# Antibody Fv variants against a glutaredoxin domain-containing protein

The target, a glutaredoxin domain-containing protein: MTEITSITDWKKNIMDSNFLLLITKESCEDCREVERYLENHDYRIDEYDIKKINLDNLESKKLIESMEWIKIEVDYVPFWSLIIDSIRVKSIKGNIELVKEIL

The starting Fv, numbered sequentially along each chain: VH: EVQLVQSGAEVKKPGASVKVSCKASGYNFSTYDIHWVRQAPGQGLEWIGYIDPDNGGTTYARKFQGRVTMTADTSTSTVYMELSSLRSEDTAVYYCARELLILKAVLGYWGQGTLVTVSS VL: DVQVTQSPSSLSASVGDRVTITCRSSQSLLDEYGKNKLSWYLHKPGKAPQLLIVEATYRLSGVPDRFSGSGSGTDFTLTISSLQPEDFATYYCQQGYDDPLTFGQGTKVEIK

Predicted starting complex, target first:
Amino acid sequence: MTEITSITDWKKNIMDSNFLLLITKESCEDCREVERYLENHDYRIDEYDIKKINLDNLESKKLIESMEWIKIEVDYVPFWSLIIDSIRVKSIKGNIELVKEIL
Amino acid sequence: EVQLVQSGAEVKKPGASVKVSCKASGYNFSTYDIHWVRQAPGQGLEWIGYIDPDNGGTTYARKFQGRVTMTADTSTSTVYMELSSLRSEDTAVYYCARELLILKAVLGYWGQGTLVTVSS
Amino acid sequence: DVQVTQSPSSLSASVGDRVTITCRSSQSLLDEYGKNKLSWYLHKPGKAPQLLIVEATYRLSGVPDRFSGSGSGTDFTLTISSLQPEDFATYYCQQGYDDPLTFGQGTKVEIK
Repeated sequence: MTEITSITDWKKNIMDSNFLLLITKESCEDCREVERYLENHDYRIDEYDIKKINLDNLESKKLIESMEWIKIEVDYVPFWSLIIDSIRVKSIKGNIELVKEIL
Repeated sequence: EVQLVQSGAEVKKPGASVKVSCKASGYNFSTYDIHWVRQAPGQGLEWIGYIDPDNGGTTYARKFQGRVTMTADTSTSTVYMELSSLRSEDTAVYYCARELLILKAVLGYWGQGTLVTVSS
Repeated sequence: DVQVTQSPSSLSASVGDRVTITCRSSQSLLDEYGKNKLSWYLHKPGKAPQLLIVEATYRLSGVPDRFSGSGSGTDFTLTISSLQPEDFATYYCQQGYDDPLTFGQGTKVEIK
């Protein structure tokens, strides 16, 4: 599963692909359960690859600080955002079962 | 639908203790620090401290050190604040409040408040 | 400790007026990423405080756009561009730069 850790990587990924963004923390048990599920399912849900931002990765600090929407809108983990044509089109808060129902 | 629901109003005599509860729902209880803030009549907001429910770690304002104890019960998703050796100056509405996920020290969700009256 | 001081302590204004509240910090609230650790809250009698603005200037989703924050370092301003009847409340600034967290003394906004 691709982890996005820099502003440059973020810009490249949203320009080059449609994907499902997964936002996690290290201390989040539900996030660990989601990641275990994804490992056994080729890191995909439907037609979308999963790309991750880990809020506790120190290498990602500058990326997170540059993204005001993350700081305000991400108030639950695991947090999901569908990225289509460089735009966030949908956000989902919850586990893998809820994501499957809403996508 | 983050909710913080606090216990009911209390009337206490000077020298007693009070324990206020704050039951959390709608989110992962252990992920967020819970702060306590009070407002005495005619006064502004005053920060008391916070607890990390994941490990029970606490930080208290110096004014309250030695008189306040915060605890968390993960099985009931409830935080408690106990204030001892009460004085009339402790008469206030006591609020629990949750931090935002990413912006620390920013209080995004608040309980309804608990009036504690200390009278002789 | 970091202190924040609001001005004025109270004000009276009519619906439609522009209202300005200032908040001054005893030290800079600007962090290493260029973000000011100052928040604004609205507090009505009998209700819990409500977060309005974070990082001095960023308005939360659902907060009307007549509310705006400005300033940096030690001097900050909350502006209500066109006061509405529901804006009658006490407003607080709060620094989150350093423990202990501290609030301004509040500014009571009265309609009239």

All structures and binding outcomes here were predicted by computer, not measured.

1. The first round tried VH Asn28→Asp in CDR-H1, where the asparagine only grazed target Cys28 and Asp30. After the swap, predicted affinity was about the same, and the starting Fv remained the working design. The aspartate merely brushed target Ser27, suggesting that neither side chain contributed much in this pose.

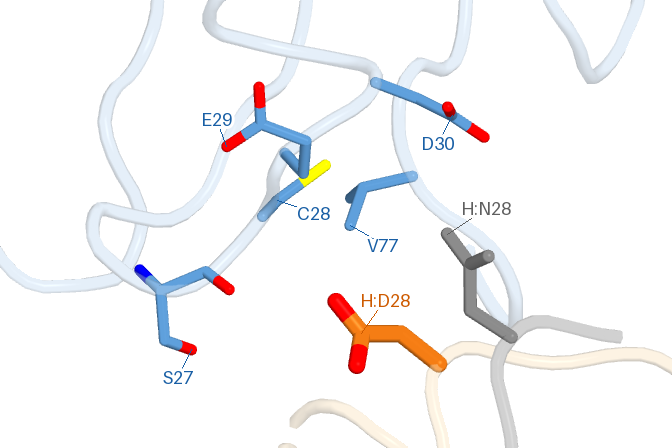
VH Asn28→Asp near target Ser27, Cys28 and Asp30, with the old side chain gray, the new one orange and target residues blue. Each close-up shows one of several predicted models, with close polar atoms joined by dashes; some don't hold up in repeat predictions, and the text doesn't count them.

2. VL Tyr33→Asp replaced a CDR-L1 ring that lay against Lys61 and Glu65 on a target helix. The swap appeared to impair predicted binding severely and was dropped. The variant could not be placed reliably on the target. Losing the ring while bringing a negative charge near target Glu65 was a plausible cause.

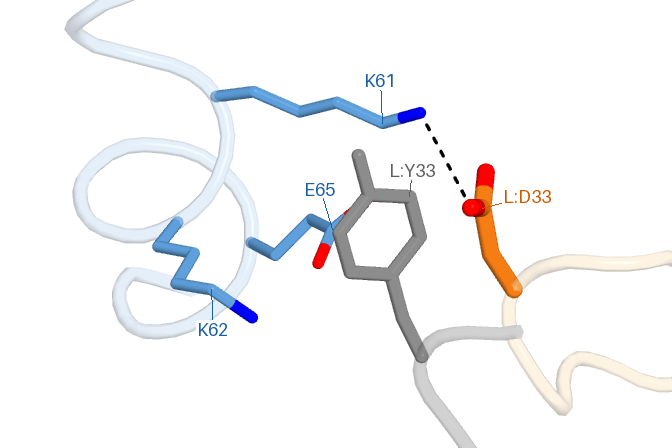
VL Tyr33→Asp with target Lys61, Lys62 and Glu65.

3. VH Ile102→Leu altered a CDR-H3 residue nestled among target Leu55, Ile70, Lys71 and Val74. The variant was predicted to bind far less avidly than the working design, so isoleucine stayed. No dependable pose emerged. Since these isomers are similarly hydrophobic, the patch or the loop probably needed the β-branched shape of isoleucine.

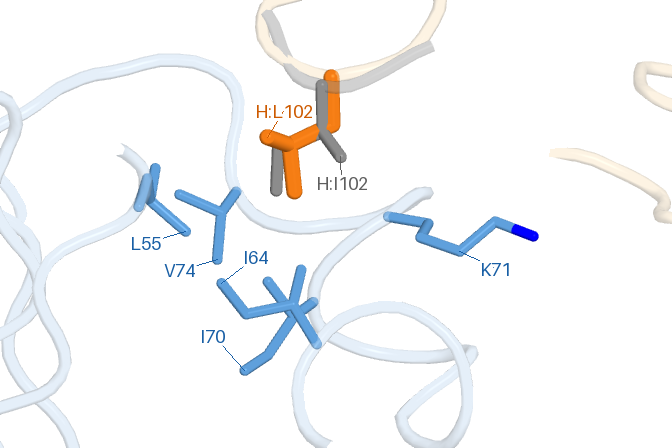
VH Ile102→Leu with target Leu55, Ile64, Ile70, Lys71 and Val74.

4. VL Glu55→Ala removed a CDR-L2 carboxylate that formed a salt bridge with target Lys71 but also sat close to target Glu65 and Glu68. This was a large loss for computed binding and was not kept. The new contacts were uncertain, but the salt bridge may have been worth more than any relief from repulsion.

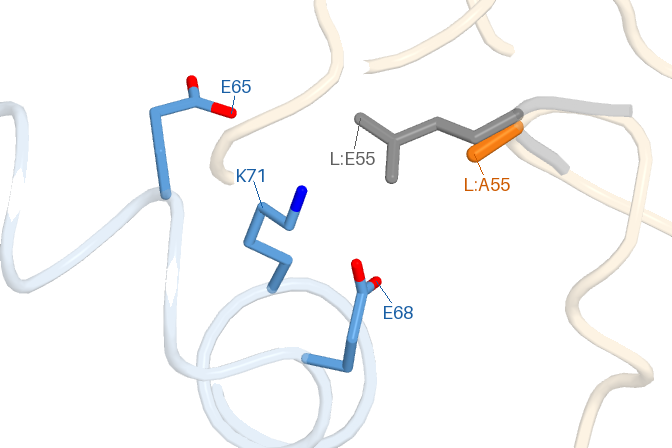
VL Glu55→Ala, overlaid on the working design's pose, with target Glu65, Glu68 and Lys71.

5. VL Tyr33→His put a different ring in place of the tyrosine resting on target Lys61 and Glu65. Introducing it sharply lowered predicted affinity, and tyrosine was retained. As with aspartate, the complex was poorly defined. Both replacements are smaller and more polar, so the broad tyrosine surface was probably what suited these long target side chains.

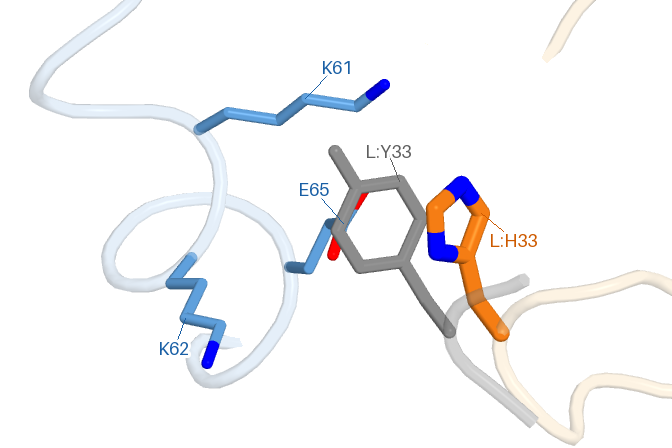
VL Tyr33→His with target Lys61, Lys62 and Glu65.

6. This round paired VH Leu103→Trp in CDR-H3 with VL Tyr58→Arg in CDR-L2. The leucine had leaned on target Lys71, and the tyrosine on target Glu68 and Ile72. Taken together, the swaps gave a variant expected to bind far less tightly, and both were dropped. No trustworthy pose was available to separate possible crowding by tryptophan from the loss of tyrosine packing.

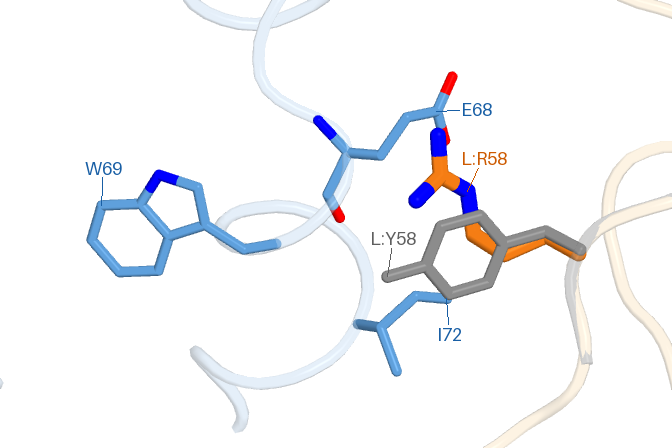
VL Tyr58→Arg, overlaid on the working design's pose, with target Glu68, Trp69 and Ile72.

7. VH Leu100→Ile changed a CDR-H3 residue with no consistent target contact. After the swap, computed affinity was much lower, so leucine stayed. The variant had no reliable pose, and the contacts did not explain the loss. Branching next to the backbone might have disturbed the loop.

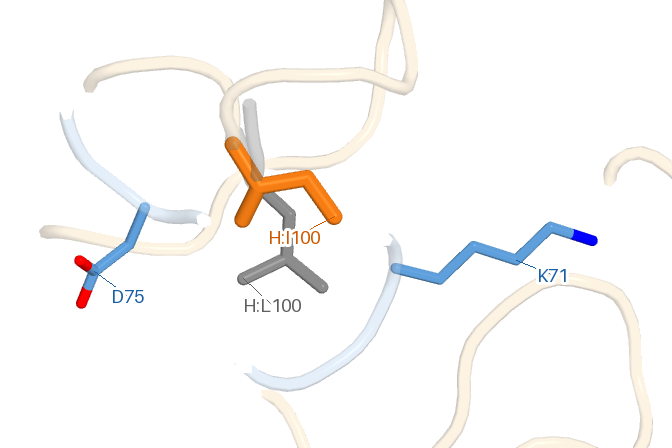
VH Leu100→Ile with target Lys71 and Asp75.

8. VH Leu101→Pro came with VL Glu55→Tyr. The CDR-H3 leucine had contacted target Lys25, Leu55, Val74, Asp75 and Tyr76, while the glutamate paired with target Lys71. The combination appeared to weaken modelled binding greatly and was discarded. Its binding mode was unresolved. Proline could have cost packing and distorted the loop, and tyrosine could not form the salt bridge, so either might have been responsible.

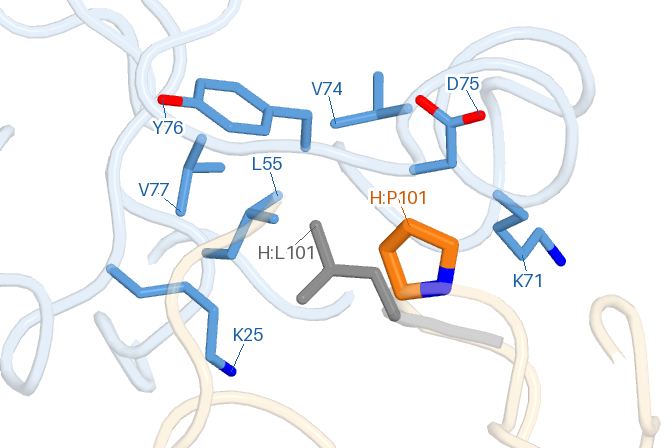
VH Leu101→Pro with target Lys25, Leu55, Val74, Asp75 and Tyr76.

9. VL Lys35→Asn replaced a CDR-L1 lysine that made a salt bridge with target Glu68 while lying near target Lys71. The variant was predicted to bind more avidly and became the working design. The asparagine hydrogen-bonded to target Glu65. A neutral amide probably suited this patch of mixed charges, supplying a polar contact without repelling the target lysine.

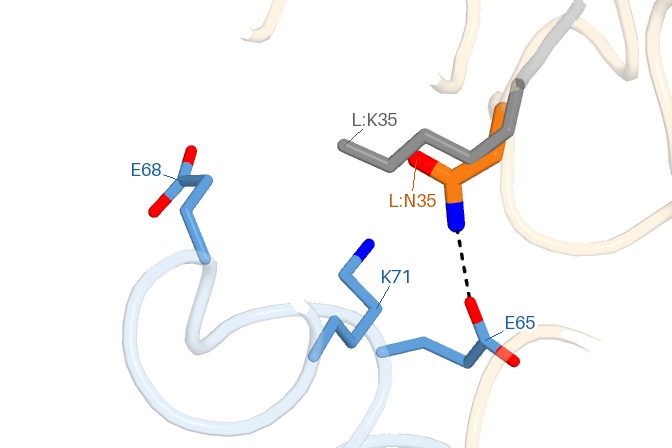
VL Lys35→Asn with target Glu65, Glu68 and Lys71.

10. VH Leu101→Tyr was combined with VL Tyr33→Arg. The leucine now sat against target Leu55, Val74, Asp75 and Tyr76, its backbone hydrogen-bonded to that aspartate, while VL Tyr33 covered target Lys61, Lys62 and Glu65. The pair was a heavy loss for predicted binding and was not carried forward. No convincing pose resulted. Extra bulk in CDR-H3, an arginine beside two target lysines, or both could have been the cause.

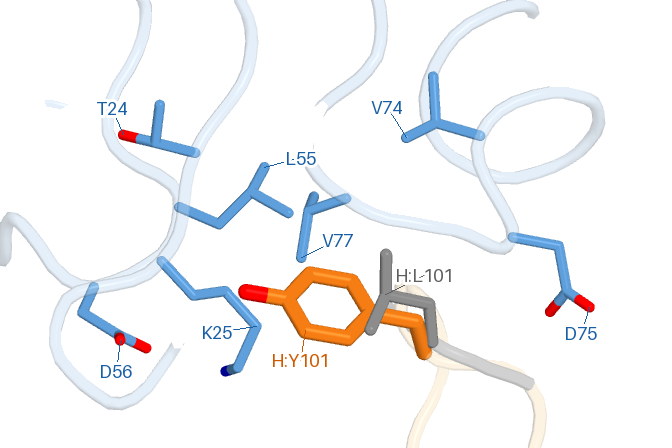
VH Leu101→Tyr, overlaid on the working design's pose, with target Lys25, Leu55, Val74 and Asp75.

11. VH Tyr109→Ser shortened a CDR-H3 residue that rested against target Asp75 and hydrogen-bonded to it. Introducing serine left predicted affinity roughly unchanged, and the working design stood. Serine made no lasting target contact, so the tyrosine's interactions seemed dispensable.

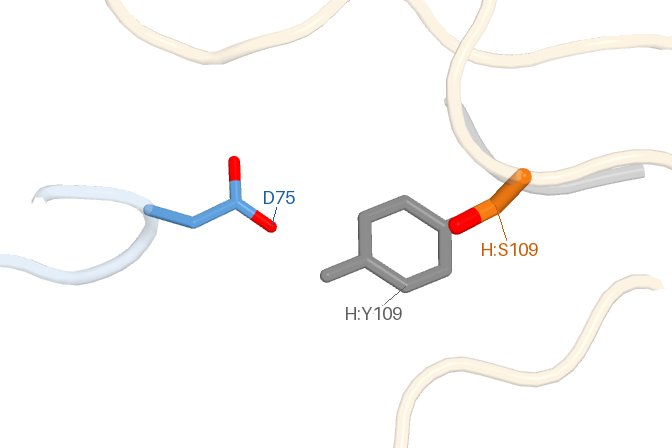
VH Tyr109→Ser with target Asp75.

12. VL Glu55→Val removed the glutamate that lay along target Lys71 and paired with its charge, close to target Glu65. Taken alone, this swap was expected to make binding much weaker, and it was dropped. Valine only skimmed target Ile72. Elsewhere, VH Ile102 reached target Ile64 and VL Asn35 hydrogen-bonded to target Lys71, but these gains apparently could not replace the salt bridge.

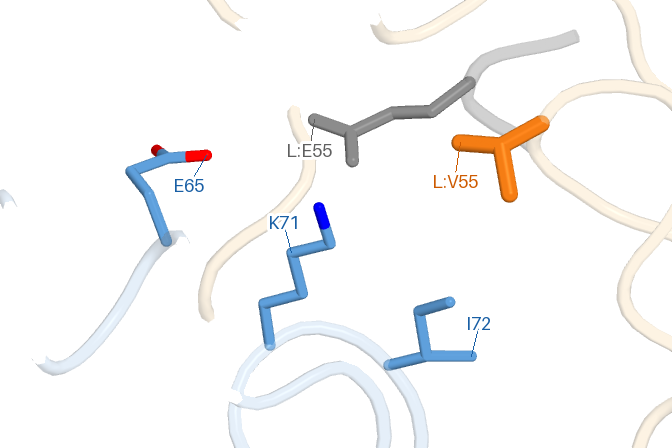
VL Glu55→Val with target Glu65, Lys71 and Ile72.

13. VH Arg98→Lys in CDR-H3 and VL Glu55→Gln changed the salt-bridge partners of target Asp75 and Lys71, respectively. After these swaps, predicted affinity was far lower, and neither was kept. The complex could not be modelled with confidence. The result fitted the other losses on removing VL Glu55, although the shorter reach of lysine could also have mattered.

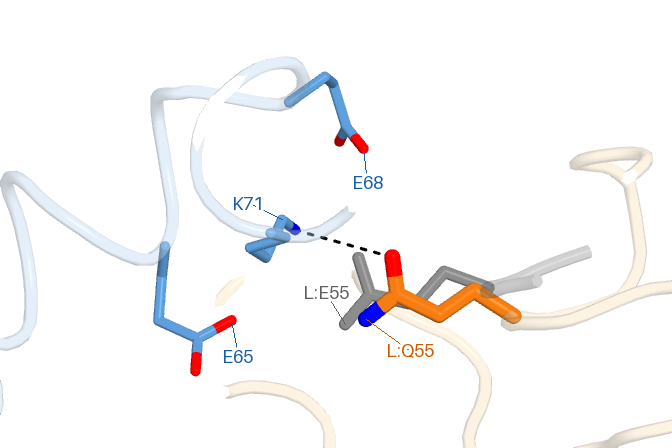
VL Glu55→Gln with target Glu65, Glu68 and Lys71.

14. VH Leu100→Arg and VH Ala105→Gly were made together in CDR-H3. The leucine had by now just brushed target Asp75, and the alanine had no regular target partner. The pair appeared to improve predicted binding, and both entered the working design. Arginine lay against target Asp75, formed a salt bridge with it and hydrogen-bonded to the backbone of target Lys71 and Ile72. Glycine made no persistent contact. VH Leu101 also reached target Val77 and VL Asn35 hydrogen-bonded to target Lys71, while VH Tyr109 lost its contacts with target Asp75. The arginine network offered a plausible explanation, but glycine might have helped the loop adjust, and neither swap was tested alone.

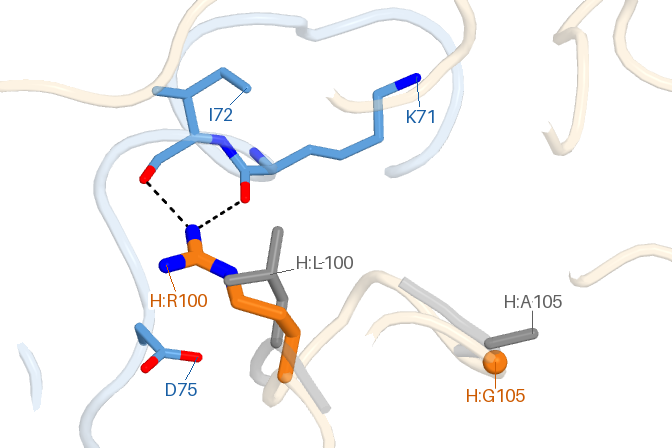
VH Leu100→Arg and VH Ala105→Gly with target Lys71, Ile72 and Asp75.

15. VH Tyr32→His replaced a CDR-H1 tyrosine that touched target Asp75 and hydrogen-bonded to its backbone. The variant was predicted to bind far more avidly and became the working design. Histidine kept the hydrogen bond without the packing. VH Asn28 gained a hydrogen bond to target Asp30, the VH Ser30 backbone gained one to target Ser27, and VH Thr31 traded target Lys25 for Cys28. VL Tyr33 lost contact with target Lys62. The smaller ring probably let CDR-H1 settle closer to the target's Ser27–Asp30 segment.

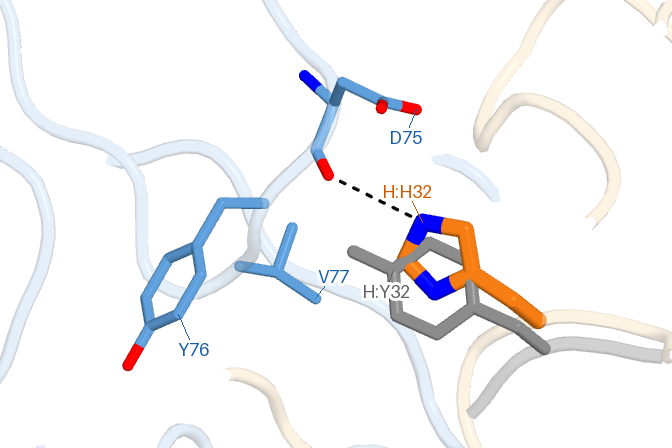
VH Tyr32→His with target Asp75, Tyr76 and Val77.

The best design carried VL Lys35→Asn, VH Leu100→Arg, VH Ala105→Gly and VH Tyr32→His. Its interface was modelled with confidence, and it was predicted to bind far better than the starting Fv.

Its sequence: VH: EVQLVQSGAEVKKPGASVKVSCKASGYNFSTHDIHWVRQAPGQGLEWIGYIDPDNGGTTYARKFQGRVTMTADTSTSTVYMELSSLRSEDTAVYYCARERLILKGVLGYWGQGTLVTVSS VL: DVQVTQSPSSLSASVGDRVTITCRSSQSLLDEYGNNKLSWYLHKPGKAPQLLIVEATYRLSGVPDRFSGSGSGTDFTLTISSLQPEDFATYYCQQGYDDPLTFGQGTKVEIK

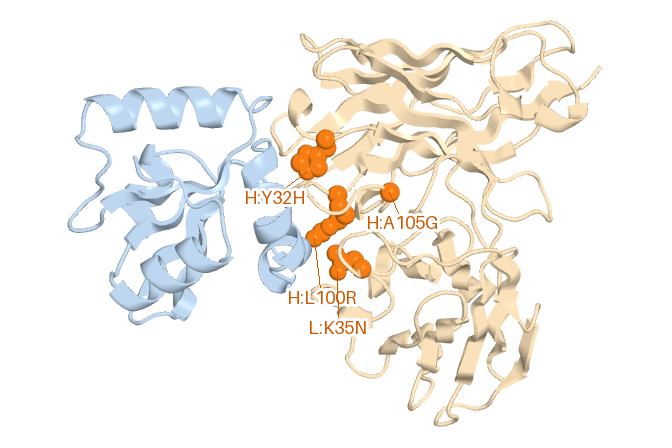
The final complex, with the target pale blue, the binder pale orange and side chains that differ from the start as orange spheres.

Overall, the predictions favored a closely fitted aliphatic center, with VH Leu101 and Ile102 against target Leu55 and Val74. Beside it, they favored surrounding target Asp75 with salt bridges from VH Arg98 and Arg100, the latter accompanied by VH Gly105, and with a compact hydrogen-bonding ring at VH His32. Along the target's helical face, they preferred the broad ring of VL Tyr33, the neutral amide of VL Asn35 and the carboxylate of VL Glu55 opposite target Lys71, with VH Leu103 and VL Tyr58 adding packing. The clearest things to avoid were removing the charge of VL Glu55, shrinking VL Tyr33, and assuming that leucine and isoleucine were interchangeable in CDR-H3.